# Fitting an antibody to a lipoyl-binding domain

Let us begin with a glutamate, a negative charge set in a loop between a valine and a proline. It belonged to the binding site on our target, a lipoyl-binding domain-containing protein from Pseudomonadota. Every structure and every change in binding here was computed, with nothing measured.

Here is the target: MADLVVSSGFWVTRMLPEGTVEKWLVADGADVASDDPLVDLRIENQLVRLKSPDTGRLTIFAQQNSIVEPGTVVARVSHA

And here is the starting antibody Fv: VH: EVQLQQSGPVLVKPGASVKISCKASGYDFTKHLIHWVRQSNGKSLEWIGRIIVSSDYTSYKHNFKDKASLTVDKSSSTAYMELHSLTSEDSAVYYCARLSFGYWGQGTTLTVSS VL: QAVVTQESALTTSPGETVTLTCRSSTGAITEDDVVNWVQEKPDHLFTGLIAGTRVRIPGVPARFSGSLIGDKAALTITGAQTEDEAIYFCALLYNTHYVFGGGTKLTVL

A model of the two together, with the target as the first chain:
């Protein structure tokens, strides 16, 4: 079981400490493999893509259009 | 203008449960998450947990997993924390906060006394 | 478990630059870690200063900045003012849970 956490590294040169979930690339409840692209976040004028930290079943916690902050857990990948 | 308005002070006996409210205004409550933090006598801060409002997903610090229950009511833009099996060690000021602890409620003083 | 350590007290004067630090017992704090800085003023008035190690919360004066110095996170006040007398906490995200430091009481004389 691994959590998908938004790294503060995405904000090193940013002026606002928030971003938006732009789009989930995979459906809630889908099976995913490690390194599969999962979600695009919008942080100011840049798109940041997060990849799966593990192989398993995806559970989405931060839905499309939700606001994220550094350290937000946006999803979990669980072994069956 | 972002505001987090908490419920008033509470005095209870050991063993009781209490529910603290945090009413949000000035932003879209459903898009953000709420943190809960307490400050005990002696000035230390403890993170209790967070709730992602859109999904009701909760996470708790391990020592609060059986002590606290976080919920939200989206229709009233209110977050709740219920505290169970209270002891005098739970006496503290409890806060809700959002956006990486950028904005805080005014605090709710909980006194647990026999 | 993680223990987060801060200076217990610091004294500065108006116009001086002062740096507060935040150390993790679990190792060096890096750019991928999350450190938030919070100010407590009298009557339990809490406000956030810095999110995600470096990002100033909107409305926070520019004299406050967050950074990494060596293996620690740091809050720097460039040109301290008398209203900056307060207690400053850092919170570190460790294993998806936050751990607060003990707080630094800053006195501005």
């Amino acid at each position: 079981m691994a959590d998908l956490v938004v790294s503060s590294g995405f904000w090193v040169t940013r002026m606002l400490p928030e971003g938006t979930v732009e789009k989930w690339l995979v459906a809630d409840g889908a099976d995913v493999a490690s390194d599969d692209p999962l979600v695009d976040l919008r942080i100011e004028n840049q798109l940041v893509r997060l990849k799966s930290p593990d192989t398993g079943r995806l559970t989405i916690f931060a839905q499309q259009n939700s606001i994220v902050e550094p350290g937000t857990v946006v999803a979990r990948v669980s072994h069956a | 203008e972002v505001q987090l308005q908490q419920s008033g002070p509470v005095l209870v006996k050991p063993g009781a449960s209490v529910k603290i409210s945090c009413k949000a205004s000035g932003y879209d409550f459903t898009k953000h998450l709420i943190h809960w933090v307490r400050q005990s006598n002696g000035k230390s801060l403890e993170w209790i947990g967070r709730i992602i409002v859109s999904s009701d997903y909760t996470s708790y610090k391990h020592n609060f997993k059986d002590k606290a229950s976080l919920t939200v009511d989206k229709s009233s833009s209110t977050a709740y924390m219920e505290l169970h099996s209270l002891t005098s060690e739970d006496s503290a000021v409890y806060y809700c906060a959002r956006l990486s602890f950028g904005y805080w409620g005014q605090g709710t003083t909980l006194t647990v006394s026999s | 478990q993680a223990v987060v350590t801060q200076e217990s007290a610091l004294t500065t004067s108006p116009g001086e630059t002062v740096t507060l630090t935040c150390r993790s017992s679990t190792g060096a704090i890096t750019e991928d870690d999350v450190v938030n800085w919070v100010q407590e003023k009298p009557d339990h008035l809490f406000t956030g200063l810095i999110a995600g190690t470096r990002v100033r919360i909107p409305g926070v004066p520019a004299r406050f900045s967050g950074s990494l110095i060596g293996d620690k996170a740091a809050l720097t006040i460039t040109g301290a003012q008398t209203e900056d007398e307060a207690i400053y906490f850092c919170a570190l995200l460790y294993n998806t849970h936050y751990v607060f430091g003990g707080g630094t009481k800053l006195t501005v004389l």

Numbering runs sequentially along each chain. I will mark the antibody's residues as heavy or light, and all others are the target's.

At the start, the heavy chain met the target around Phe61, Ile67 and our glutamate, Glu69. The light chain covered Ser7 to Pro17 and reached across to Pro70 and Gly71. A script chose the edits, always applying them to the running best.

## Design 1

Swapping in heavy Ile52Tyr and light Asp33Thr left an equally good binder, by prediction. In CDR-H2, the tyrosine kept the contact with Phe61 and reached Val73, hydrogen bonding to its backbone. Light Thr33 preserved a backbone bond to Ser8, but light Tyr98 lost its bond to Pro70. Gains and losses may have cancelled, and neither edit was kept.

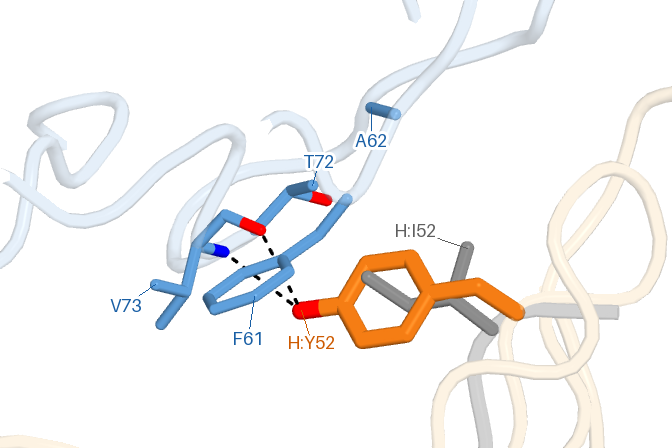
Heavy Ile52Tyr, with the old side chain gray, the new one orange, and target Phe61, Ala62, Thr72 and Val73 blue. These views use one predicted model apiece and draw its polar contacts as dashes; the text follows the consensus of the predictions, so the two can differ.

## Design 2

Given heavy Tyr57Val and light Asp33Ser, the antibody was expected to bind worse. The valine in CDR-H2 still touched Phe61 but could not replace the tyrosine's hydrogen bond to Arg76. Light Ser33 kept the backbone bond to Ser8, so I suspect the valine, although the pair was never separated.

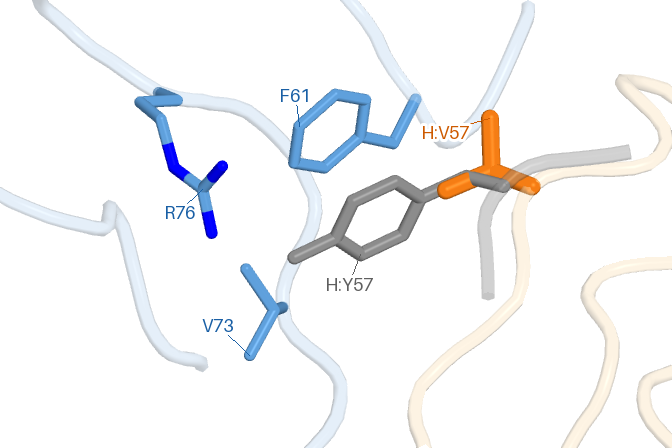
Heavy Tyr57Val beside target Phe61, Val73 and Arg76.

## Design 3

Predicted binding after heavy Ser100Lys and light Ile57Thr was worse than that of the running best. The CDR-H3 serine had hydrogen bonded to Glu69, whereas lysine, despite its complementary charge, merely lay against it. Light Thr57 lost a faint contact with Pro17. The antibody shifted, and CDR-L1 lost its original bonds along Ser7 to Gly9. Perhaps lysine was too long for this spot.

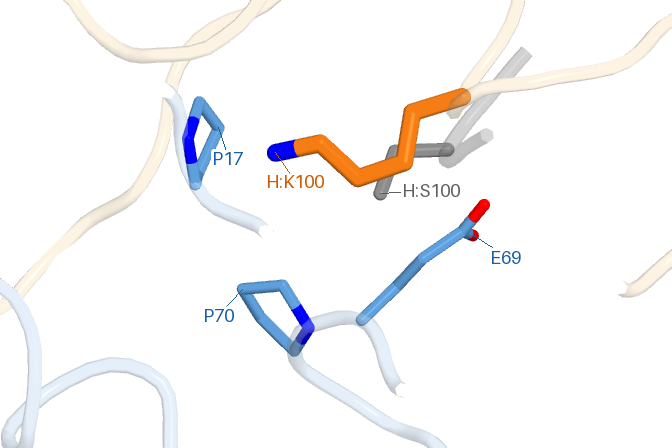
Heavy Ser100Lys with target Pro17, Glu69 and Pro70.

## Design 4

Introducing light Asp32Val and light Leu93Val made a weaker binder in the model. The first edit removed a CDR-L1 hydrogen bond to Ser7, and the neighbouring backbone bond to Gly9 went too. The second shortened a CDR-L3 side chain that had rested on Gly71, ending that contact. Either loss could have mattered.

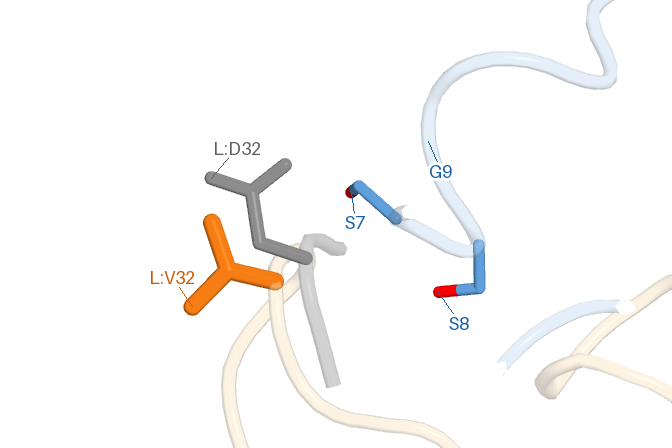
Light Asp32Val near target Ser7, Ser8 and Gly9.

## Design 5

With light Leu93Phe alone, the antibody was predicted to bind far worse. The ring stayed on Gly71 and even reached Val5, while light Thr96 left Val73 and light Val55 left Met15. Those exchanges hardly explain so large a drop. My inference is that the ring crowded a place where the antibody came close to the target's backbone.

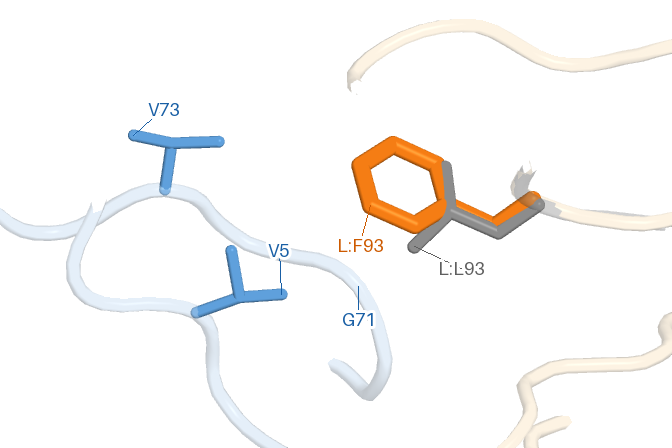
Light Leu93Phe among target Val5, Gly71 and Val73.

## Design 6

Computed binding after heavy His32Val and light Arg56Gln was on par with the running best. In CDR-H1, valine gave up most of the histidine's packing against Ile67, but heavy Lys31 settled onto Ile67 and Asn65, possibly compensating. Light Gln56 only grazed Met15 and Pro17, as the arginine had. The starting design stayed in place.

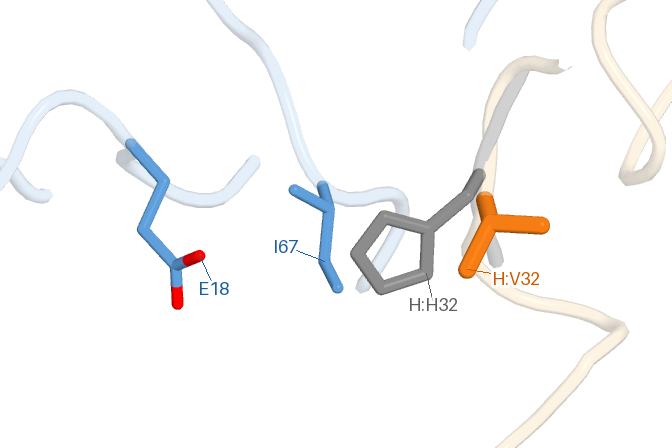
Heavy His32Val with target Glu18 and Ile67.

## Design 7

Swapping in heavy Ser55Ile left a far weaker predicted binder. This CDR-H2 serine had both touched Phe61 and hydrogen bonded to its backbone, and isoleucine kept only the touch. A greasy side chain may look natural beside phenylalanine, but the backbone there is still polar, and it probably needed the small hydroxyl as a partner.

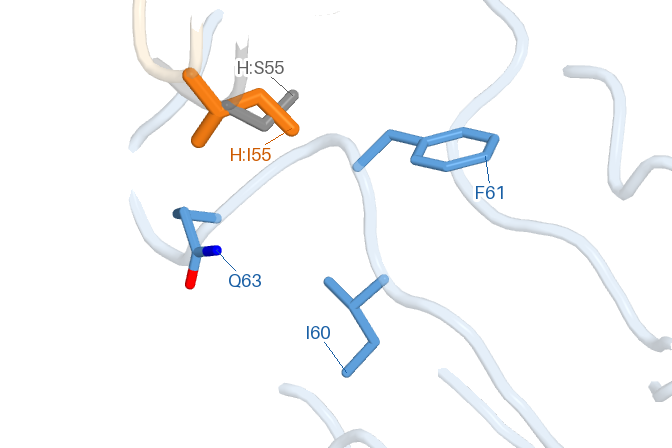
Heavy Ser55Ile beside target Ile60, Phe61 and Gln63.

## Design 8

Given heavy Leu33Phe and light Thr96His, the antibody was expected to bind worse. The phenylalanine in CDR-H1 stayed against Glu69 and added Thr72, though it offered the charge no partner. The histidine in CDR-L3 kept Val73 but lost Asp3. Light-chain hydrogen bonds to Ser7, Gly9 and Pro70 also vanished, which may have outweighed the extra packing.

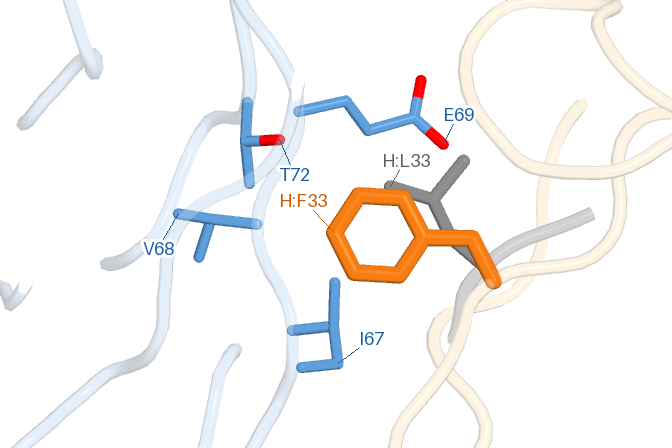
Heavy Leu33Phe with target Ile67, Val68, Glu69 and Thr72.

## Design 9

Modelled binding after light Arg56Lys matched that of the running best. One positive side chain replaced another in CDR-L2, and each only brushed Met15 and Pro17, as you might expect at the rim of an interface. The edit was not kept.

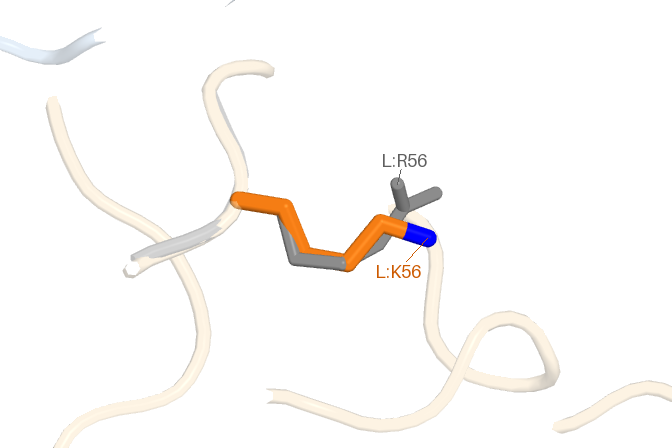
Light Arg56Lys, with no target residue close enough to draw.

## Design 10

Introducing light Thr53Ile made a stronger binder, by prediction. This CDR-L2 position only skimmed Ser8 before and after, so its own contacts do not explain the gain. Elsewhere, light Asp32 engaged Ser7 more fully and heavy Leu99 gained a backbone bond to Glu69, while heavy Ser100 lost a bond to that glutamate. The effect may have been indirect. This became the running best.

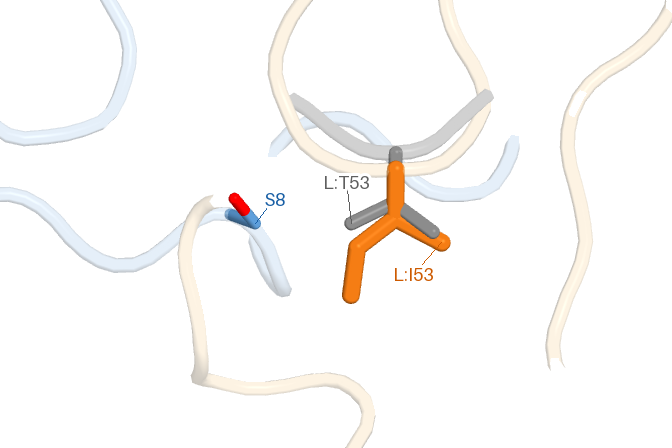
Light Thr53Ile near target Ser8.

## Design 11

With light Pro58Met, the antibody was expected to bind no differently. The CDR-L2 proline had sat against Pro17, while methionine made only a glancing contact with Leu16. That packing seemed dispensable, but with nothing gained, the proline stayed.

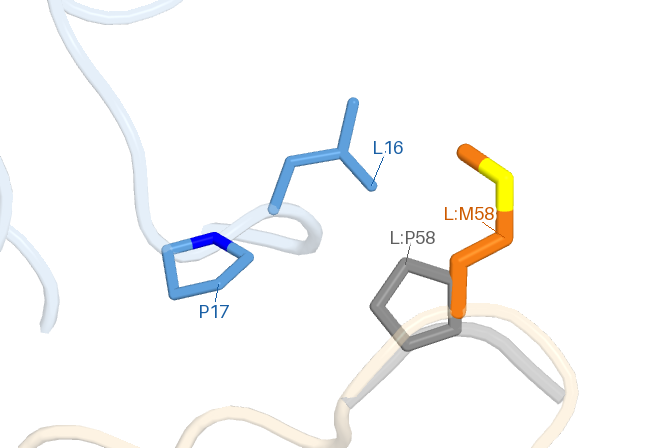
Light Pro58Met beside target Leu16 and Pro17.

## Design 12

Predicted binding after heavy Ile52Pro and heavy Ser54Thr fell below that of the running best. Proline lost the isoleucine's contact with Phe61. Threonine lost the serine's hydrogen bond to Ser66 and scarcely reached either that residue or Gln63. Proline also restricts the backbone and may have distorted CDR-H2, but we cannot divide the cost between the edits.

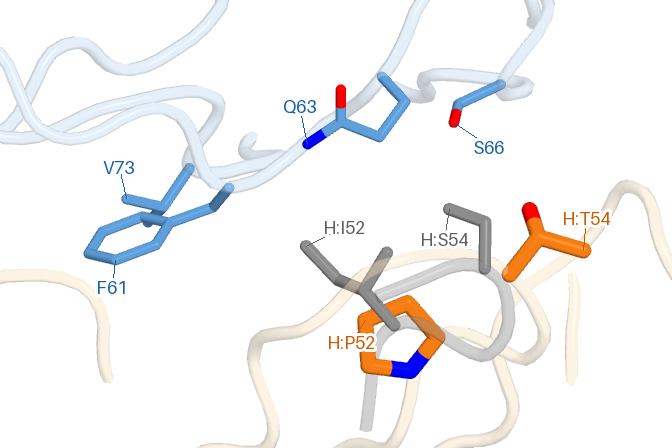
Heavy Ile52Pro and Ser54Thr with target Phe61, Gln63, Ser66 and Val73.

## Design 13

Swapping in light Tyr98Leu left a weaker binder in the model. From CDR-L3, the tyrosine had hydrogen bonded to the backbone of Pro70. Leucine, shorter and without a hydroxyl, found no lasting contact, and new heavy-chain contacts with Glu69 and Thr72 apparently did not make up for it.

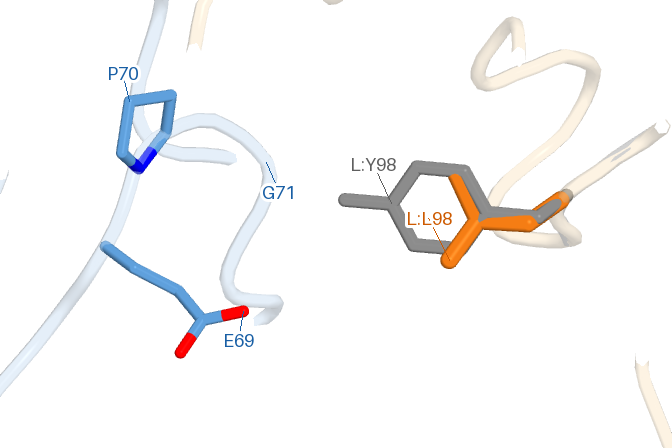
Light Tyr98Leu near target Glu69, Pro70 and Gly71.

## Design 14

Given heavy Tyr57Asp and heavy Leu99Ile, the antibody was predicted to bind worse. The aspartate stayed on Phe61 but, despite its charge, lost the bond to Arg76. In CDR-H3, the isoleucine traded Pro17 for Glu18 and kept its backbone bond to Glu69. Heavy Arg98 gained a salt bridge to Glu18, while light Asp32 loosened on Ser7. Again the missing tyrosine was a suspect, and again it was not tested alone.

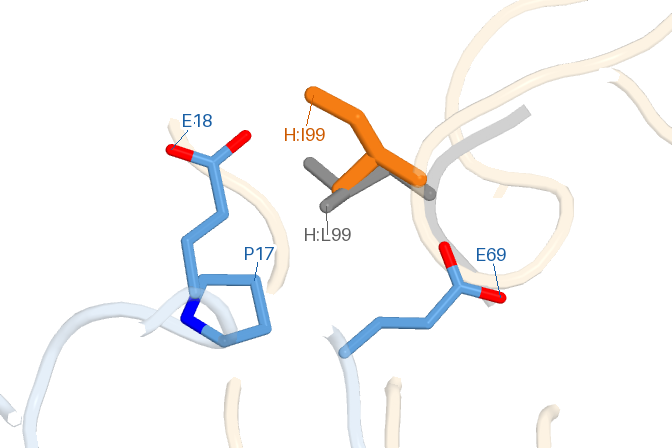
Heavy Leu99Ile with target Pro17, Glu18 and Glu69.

## Design 15

Computed binding after heavy Ile52Tyr and light Thr96Ser was better than that of the running best. As before, tyrosine kept Phe61 and added packing and a hydrogen bond at Val73. The serine gave up Val73 and formed a hydrogen bond to Asp3. Heavy Arg98 paired with Glu18, although heavy Leu33 and heavy His35 let go of Glu69.

Recall that this tyrosine brought no gain in design 1. Perhaps the smaller serine made room at Val73, though the designs also differed elsewhere. Both edits were carried forward.

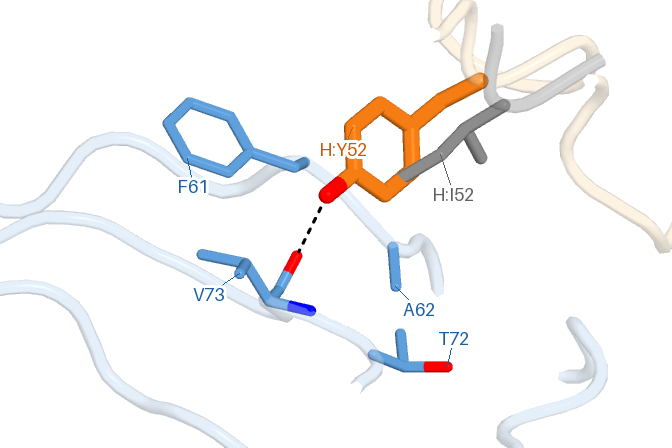
Heavy Ile52Tyr among target Phe61, Ala62, Thr72 and Val73.

## Design 16

Introducing heavy Leu33Arg and light Asp32Ser gave a stronger predicted binder. By now the leucine only grazed Thr72. Arginine formed a salt bridge with Glu69 and hydrogen bonded to Thr72 and the backbone of Ile67, while heavy Ser100 released the glutamate. Light Ser32 held Ser7 through its backbone, where aspartate had used its side chain. Arginine's ability to serve several polar partners is a plausible explanation, though the serine may have contributed. Both edits were kept.

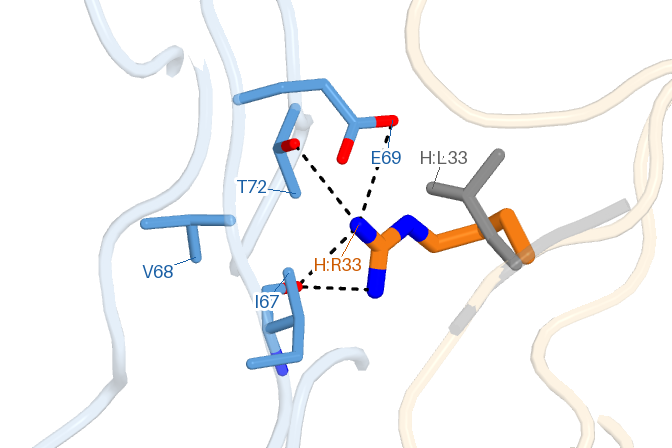
Heavy Leu33Arg with target Ile67, Val68, Glu69 and Thr72.

## Design 17

With heavy Arg33Tyr and heavy Ser54Ile, the antibody was expected to bind worse. Tyrosine preserved the bond to Thr72 but lost the salt bridge to Glu69 and the bond to Ile67. Isoleucine replaced a hydrogen bond to Gln63 with simple packing. Heavy Ser100 returned to Glu69, apparently without repaying those polar losses.

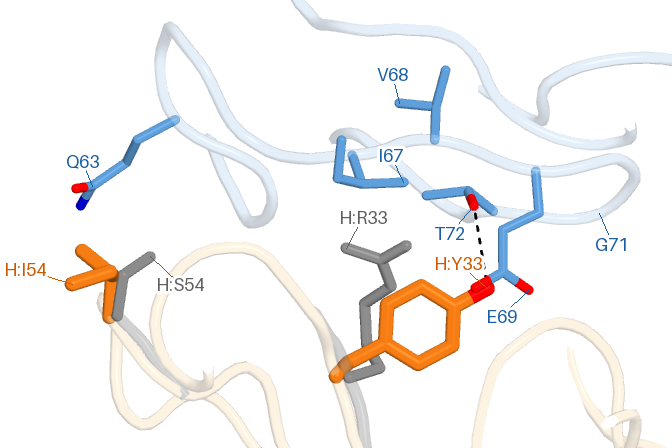
Heavy Arg33Tyr and Ser54Ile near target Gln63, Ile67, Glu69 and Thr72.

## What this target wants

The best overall was design 16, predicted to bind far better than the start and with a confidently modelled interface. It carried heavy Leu33Arg and Ile52Tyr, together with light Asp32Ser, Thr53Ile and Thr96Ser.

Here is its sequence: VH: EVQLQQSGPVLVKPGASVKISCKASGYDFTKHRIHWVRQSNGKSLEWIGRIYVSSDYTSYKHNFKDKASLTVDKSSSTAYMELHSLTSEDSAVYYCARLSFGYWGQGTTLTVSS VL: QAVVTQESALTTSPGETVTLTCRSSTGAITESDVVNWVQEKPDHLFTGLIAGIRVRIPGVPARFSGSLIGDKAALTITGAQTEDEAIYFCALLYNSHYVFGGGTKLTVL

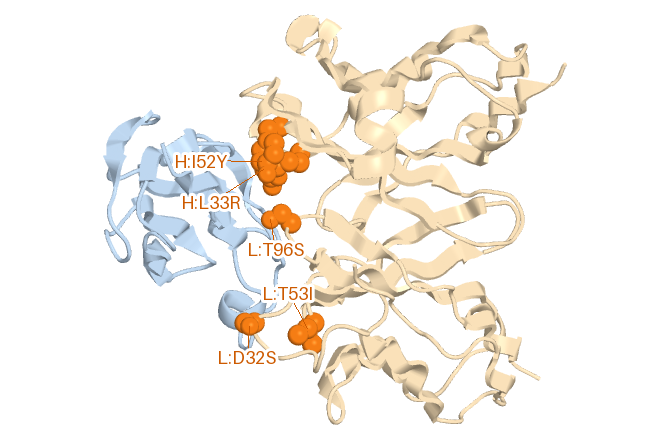
The final complex, with the target pale blue, the antibody pale orange and the side chains that differ from the start as orange spheres.

So what should you take away? On the heavy chain, the predictions favored arginine at position 33, facing Glu69, and tyrosine at 52, spanning Phe61 and Val73, though each arrived with a companion edit. They also favored keeping heavy Tyr57 against Phe61, and small hydrogen-bonding serines at heavy 54, 100 and especially 55. Heavy Lys31 and His32 held Ile67, while heavy Arg98 and Leu99 covered Glu18.

On the light chain, they favored backbone bonds from positions 31 to 33 along target Ser7 to Gly9, leucine at 93 over Gly71, serine at 96 beside Asp3, and keeping tyrosine at 98. Light Val55 covered the hydrophobic patch at Trp11. Light Ile53 helped for reasons that remained unclear, and light 56 and 58 tolerated the changes tried.

The predictions argued most strongly against a bulky ring at light 93 and a greasy replacement for heavy Ser55. Nor was opposite charge enough, since neither heavy Lys100 nor heavy Asp57 formed a salt bridge. They favored side chains whose length and shape put a polar group where the target could meet it.